Researcher: What is the target, and where does the antibody sit on it?

Modeller: It is bS16, a protein of the bacterial small ribosomal subunit. The site spans several strands, their neighbouring loops and a helix. Every structure and every gain, loss or tie here is a computed estimate, not a measurement.

Researcher: The target sequence is: MATVIRLTRVGRKKKPFYRIVVTDSRKRRDGGWIESIGYYNPLNPDFKNINKERLDYWIGVGAKMSDRVKEITK

The starting antibody Fv is: VH: EVQLVESGGGLVQPGGSLRLSCAASGYTFSESLIHWVRQAPGKGLEWVARVDPFDGSTSYNQKFKGRFTLSVDNSKNTAYLQMNSLRAEDTAVYYCARDALFWWGQGTLVTVSS VL: DIQMTQSPSSLSASVGDRVTITCRSSQSIDSGDYYSYLHWYQQKPGKAPKLLIYTTSKLESGVPSRFSGSGSGTDFTLTISSLQPEDFATYFCSQSDTSSSTFGQGTKVEIK

Modeller: Numbering runs sequentially along each chain. HC and LC mark the antibody's heavy and light chains, and unmarked residues belong to the target. Each step is compared with the current lead, initially the starting design.

Researcher: What does LC Asp97Tyr/Thr98Asp do in CDR-L3?

Modeller: It ranks far worse and is dropped. In the lead, LC Asp97 forms a salt bridge with Lys27, and LC Thr98 rests against Gly32 and Trp33. The variant has no reliably predicted pose, so its contacts are unknown and neither substitution can be singled out.

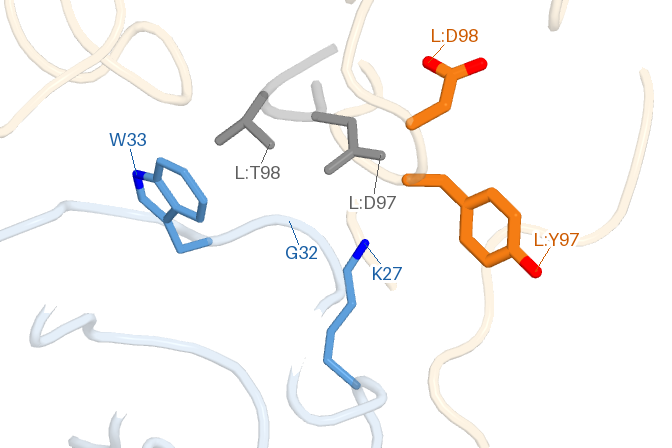
LC Asp97Tyr/Thr98Asp is laid onto the earlier pose near Lys27, Gly32 and Trp33, with old side chains gray, new ones orange and target residues blue. Here and below, any dashes link polar atoms that lie close in one sampled model; the text goes by what most predictions agree on, which may be fewer bonds.

Researcher: And HC Ser30Leu with LC Tyr54Asn/Thr98Ser?

Modeller: That is a large predicted gain, and it becomes the current lead. HC Leu30, in CDR-H1, keeps the backbone hydrogen bond to Arg19 and adds a nonpolar contact with Phe17. At framework position LC 54, tyrosine's contact with Trp58 gives way to an asparagine hydrogen bond to Tyr57. LC Ser98 stays against Trp33 and now hydrogen bonds to its backbone, perhaps because the smaller side chain lets the loop settle closer. The credit belongs to the set.

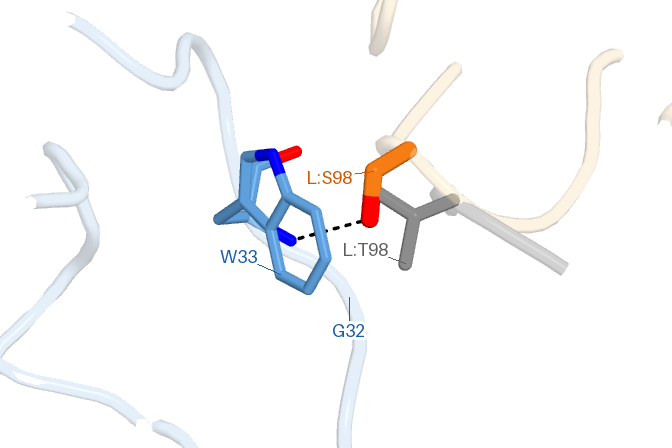
LC Thr98Ser is shown with Gly32 and Trp33.

Researcher: How does HC Glu31Ile fare in CDR-H1?

Modeller: It ranks better and is carried forward. Both residues make backbone hydrogen bonds to Arg19 and Ser36. The glutamate lies against Gly38, whereas isoleucine covers the strand from Ser36 through Tyr39. A branched, nonpolar side chain probably fits this surface well and avoids the cost of partly burying a charge.

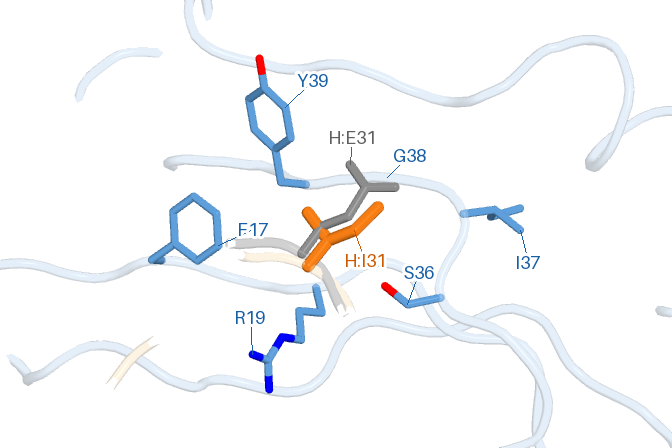
HC Glu31Ile is shown with Arg19 and the strand from Ser36 to Tyr39.

Researcher: What about HC Ile31Leu with LC Asp30Phe/Asn54Arg?

Modeller: The combination is predicted to be harmful, so the lead stays. HC Leu31 reaches the same residues as isoleucine. In CDR-L1, LC Phe30 leans on Arg26 but loses the backbone hydrogen bond that aspartate made there. LC Arg54 still bonds to Tyr57 and touches Trp58, yet LC Lys58 leaves Val61 and LC Leu59 loses its backbone bond to Tyr57. The long arginine may displace CDR-L2, though its effect is not isolated.

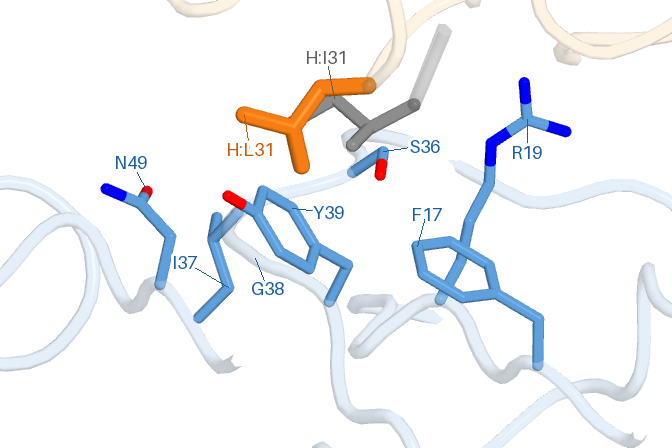
HC Ile31Leu is shown with Arg19 and Ser36 to Tyr39.

Researcher: In CDR-H3, what comes of HC Asp99His/Phe102Leu?

Modeller: It ranks about the same and is not kept. HC Asp99 hydrogen bonds to Trp33 and the Ser36 backbone while touching Trp33 and Glu35. Histidine stays against Trp33 but bonds to the Ile34 backbone instead, and HC Ala100 loses its hold on Ile34. HC Leu102 meets Arg54, where phenylalanine met Ile34 and Trp58. The loop seems to have an alternative arrangement of similar merit.

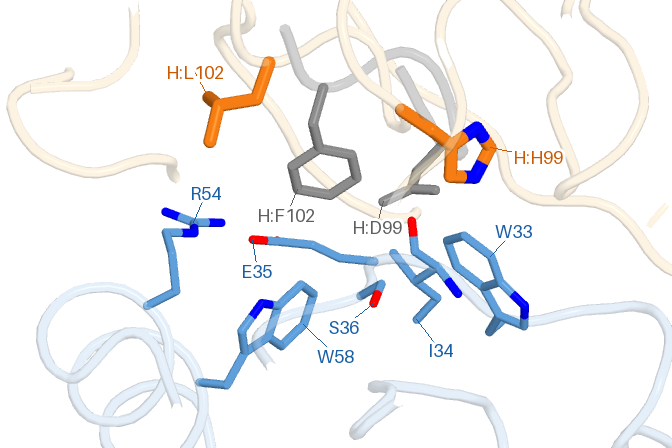
HC Asp99His/Phe102Leu is shown with Trp33 to Ser36, Arg54 and Trp58.

Researcher: And HC Phe54Tyr with LC Ser31Ala/Ser61Ala?

Modeller: These are predicted to be harmless, with no gain, so the lead is unchanged. In CDR-H2, HC Tyr54 covers Val10, Gly11 and Phe17 just as phenylalanine does, suggesting that the ring is what serves this patch. The serines only graze Arg26 and Tyr57, respectively. LC Ala31 has no lasting contact, and LC Ala61 still grazes Tyr57.

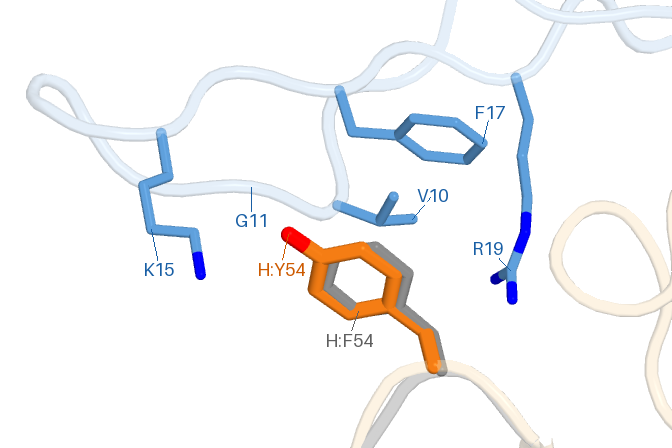
HC Phe54Tyr is shown with Val10, Gly11 and Phe17.

Researcher: What happens with HC Ile31Phe and LC Ser98Arg?

Modeller: The variant is less likely to bind, by the model, and is set aside. HC Phe31 keeps the backbone bonds and touches Tyr39, but turns from the rest of that strand toward Val10, Phe17 and Arg19. LC Arg98 gives up serine's bonds to Trp33 and only brushes the target loop from Asp30 to Gly32. HC Asp99 also stops pressing on Trp33, and the LC Asp97 salt bridge goes. Either larger side chain could be responsible.

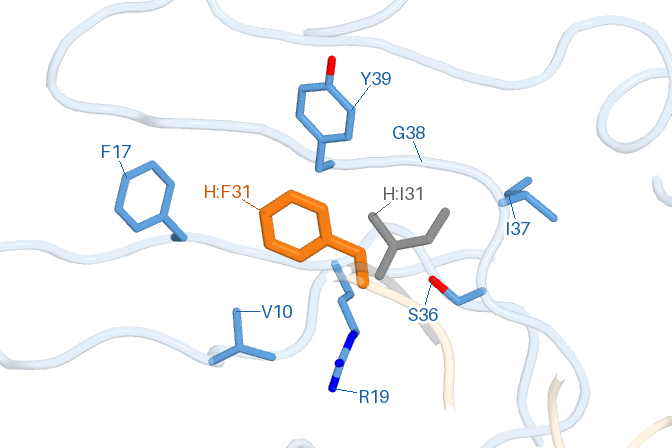
HC Ile31Phe is shown with Val10, Phe17, Arg19 and Ser36 to Tyr39.

Researcher: How about HC Asp99Glu with LC Leu59Phe?

Modeller: It ranks worse and is not adopted. HC Glu99 retains the bond to the Ser36 backbone but loses Trp33 altogether, and HC Ala100 comes away from Ile34. In CDR-L2, LC Phe59 keeps leucine's backbone bond to Tyr57. Since the histidine variant also disturbed HC Ala100 without penalty, losing Trp33 is the likelier cause, although that is an inference from paired substitutions.

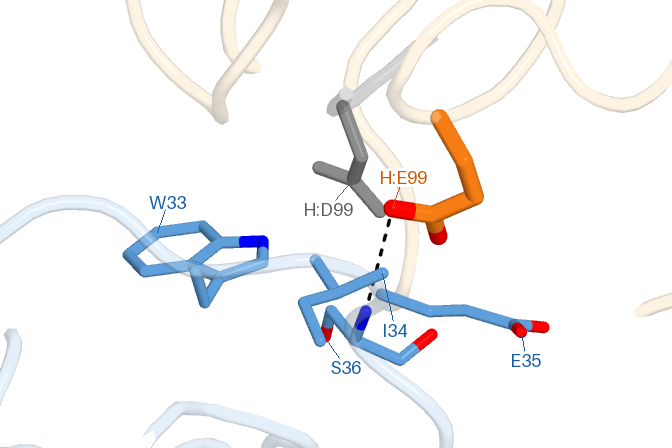
HC Asp99Glu is shown with Trp33, Ile34, Glu35 and Ser36.

Researcher: What does HC Phe102Leu do alongside LC Tyr35Asn?

Modeller: There is no clear predicted gain or loss, and the lead stands. HC Leu102 keeps Ile34 and trades Trp58 for Glu35. In CDR-L1, LC Asn35 loses tyrosine's contact with Arg26 but still touches Lys27 and keeps the backbone bond to it. The LC Asp97 salt bridge and the LC Asn54 bond to Tyr57 also disappear, so neither looks indispensable.

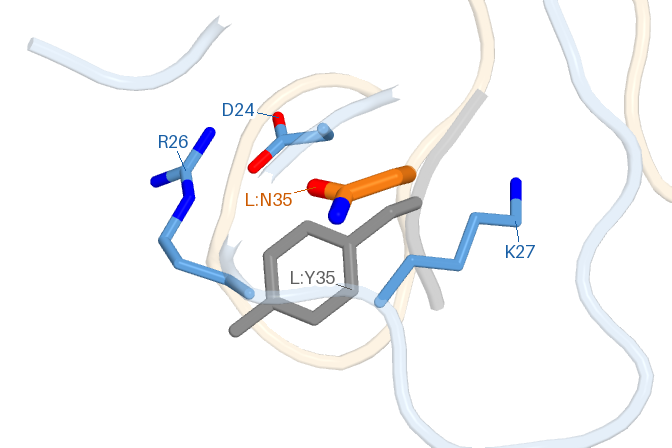
LC Tyr35Asn is shown with Asp24, Arg26 and Lys27.

Researcher: And LC Thr55Val/Leu59Asn, both in CDR-L2?

Modeller: The pair is predicted to be helpful and joins the current lead. LC Thr55 only skims Ile34 and Trp58, while valine nestles against both, and HC Phe102 shifts from them to Glu35. Replacing a hydroxyl with a methyl group plausibly suits this hydrophobic patch. LC Asn59 keeps the backbone bond to Tyr57, and its share of the gain cannot be separated from valine's.

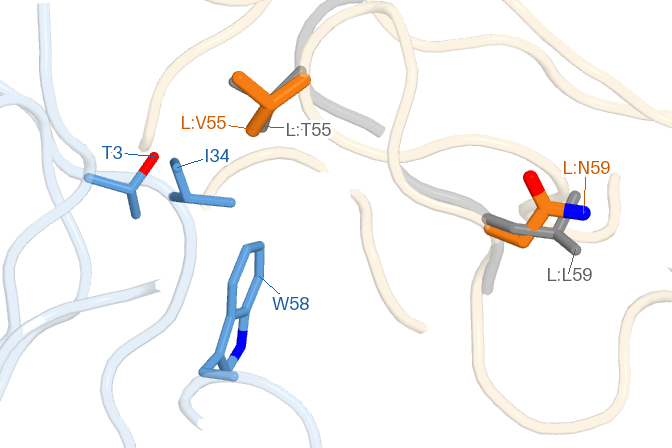
LC Thr55Val/Leu59Asn is shown with Thr3, Ile34 and Trp58.

Researcher: What about LC Asp33Ile in CDR-L1?

Modeller: It ranks level with the lead and is not kept. Neither side chain makes a lasting contact with the target, which probably explains why removing the charge matters so little.

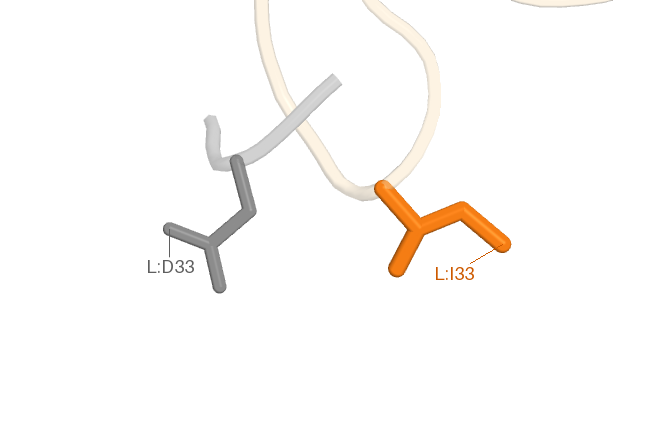
LC Asp33Ile is shown with the old binder laid onto the new pose and no target residue close enough to draw.

Researcher: How does HC Asp99Thr with LC Tyr37Ala fare?

Modeller: It is a large predicted loss and is discarded. LC Tyr37, in CDR-L1, hydrogen bonds to Thr23 and the Asp24 backbone, and lies among Asp24, Lys27, Trp33 and Ile34. Alanine scarcely reaches Ile34. HC Thr99 keeps only the Glu35 contact, and HC Ala100 lets go of Ile34. Both substitutions strip contacts from around Trp33, so both may contribute.

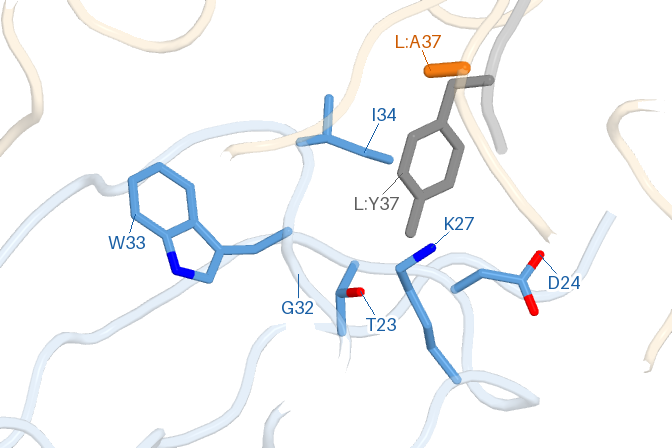
LC Tyr37Ala is shown with Thr23, Asp24, Lys27, Trp33 and Ile34.

Researcher: And LC Tyr37Phe alone?

Modeller: It is predicted to be harmless but no better, so tyrosine stays. Phenylalanine loses the hydrogen bonds, yet its ring still fits among Thr23, Asp24, Lys27, Trp33 and Ile34. Filling this space appears to matter more than the hydroxyl does.

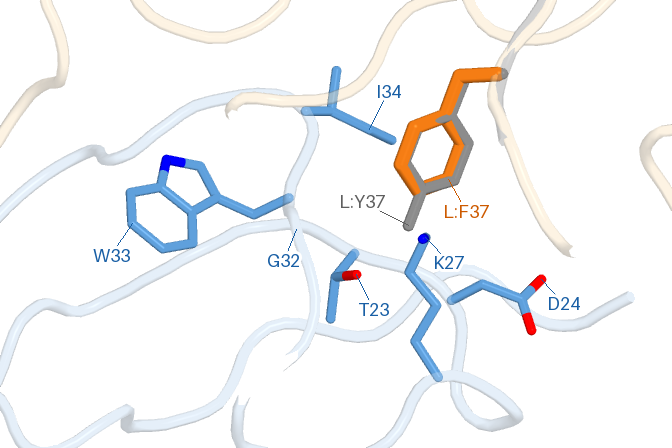
LC Tyr37Phe is shown with Thr23, Asp24, Lys27, Trp33 and Ile34.

Researcher: What does HC Ile31Phe do by itself?

Modeller: It ranks far worse, and isoleucine stays. The backbone bonds to Arg19 and Ser36 survive, as does the Tyr39 contact, but the close fit against Ser36 and Gly38 is gone. Here the substitution is isolated, and the likely reason is that a broad, rigid ring cannot follow the strand as isoleucine does.

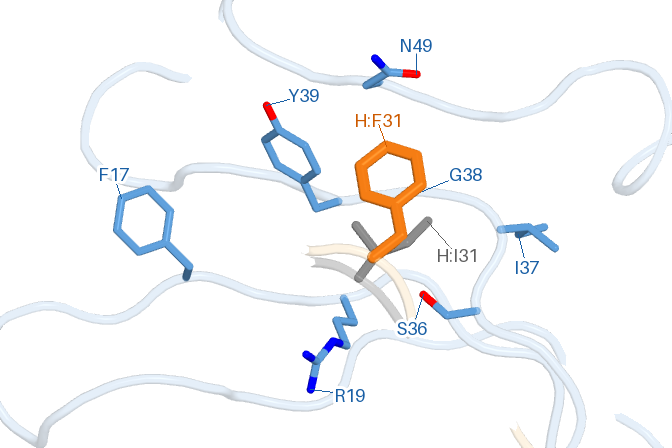
HC Ile31Phe is shown with Arg19 and Ser36 to Tyr39.

Researcher: And HC Ile31Phe with LC Asp33Tyr/Val55Thr?

Modeller: That variant is much less likely to bind, by the model, and the lead holds. HC Phe31 again loses Ser36 and Gly38 as packing partners. LC Tyr33 only grazes Arg28, and LC Thr55 keeps Ile34 but loses Trp58. Phenylalanine alone already gives a large predicted loss, so this says little about the other substitutions.

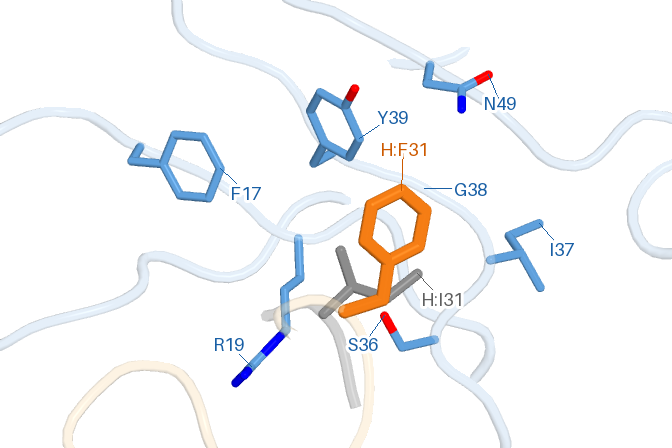
HC Ile31Phe is shown with Phe17, Arg19 and Ser36 to Tyr39.

Researcher: What comes of HC Leu30Gln/Ser32Asn/Ala100Phe?

Modeller: It is predicted to be very harmful and is not kept. HC Gln30 preserves the backbone bond to Arg19, and HC Asn32 gains a bond to the Ser36 backbone, which serine barely approached. HC Phe100 still touches Ile34 but loses alanine's backbone-to-backbone bond with it. HC Asp99 stops pressing on Trp33, and LC Asp97 loses Lys27 and Gly32. The ring may crowd CDR-H3, but no variant tests it alone.

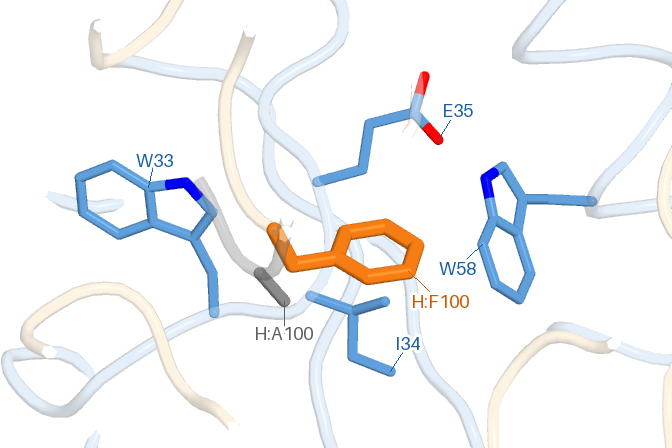
HC Ala100Phe is shown with Trp33, Ile34, Glu35 and Trp58.

Researcher: Which design is best overall?

Modeller: It is the one carrying HC Ser30Leu/Glu31Ile and LC Tyr54Asn/Thr55Val/Leu59Asn/Thr98Ser. It ranks far better than the start, with a confidently predicted interface.

Its sequence is: VH: EVQLVESGGGLVQPGGSLRLSCAASGYTFLISLIHWVRQAPGKGLEWVARVDPFDGSTSYNQKFKGRFTLSVDNSKNTAYLQMNSLRAEDTAVYYCARDALFWWGQGTLVTVSS VL: DIQMTQSPSSLSASVGDRVTITCRSSQSIDSGDYYSYLHWYQQKPGKAPKLLINVTSKNESGVPSRFSGSGSGTDFTLTISSLQPEDFATYFCSQSDSSSSTFGQGTKVEIK

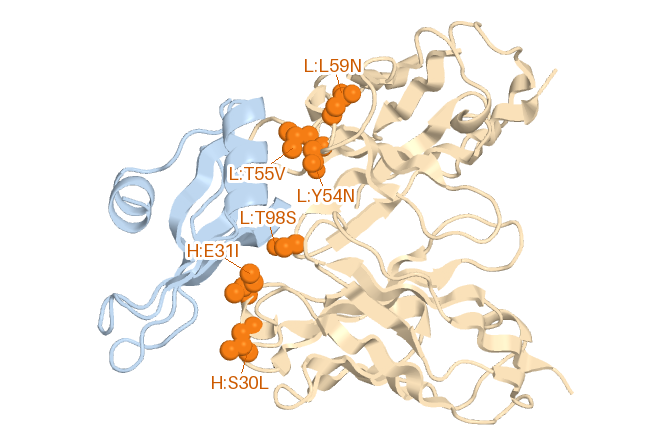
The final complex is shown with the target pale blue, the binder pale orange and the side chains that differ from the start as orange spheres.

Researcher: So what does this target want from a binder?

Modeller: The predictions favor a close fit around Trp33, Ile34 and the strand running on to Tyr39. The clearest preference is isoleucine at HC 31, with backbone bonds to Arg19 and Ser36. An aromatic ring suits LC 37 beside Trp33, and another suits HC 54 over Val10 and Phe17, with the hydroxyl optional at both. HC 99 appears to need a side chain that stays against Trp33, as aspartate and histidine do.

On evidence from combined substitutions, they also favor small residues at LC 98 and HC 100, bonding to the backbone of Trp33 and Ile34, and valine at LC 55 against Ile34 and Trp58. Leucine at HC 30 and asparagine at LC 54 and LC 59 belong to favored sets too, while LC 33 and HC 102 tolerate the exchanges seen in the tied steps.

Above all, the predictions argue against phenylalanine at HC 31. More tentatively, they disfavor bulk at LC 98 or HC 100, removing the LC 37 ring, changing LC 97 and LC 98 together to tyrosine and aspartate, and anything that pulls HC 99 away from Trp33.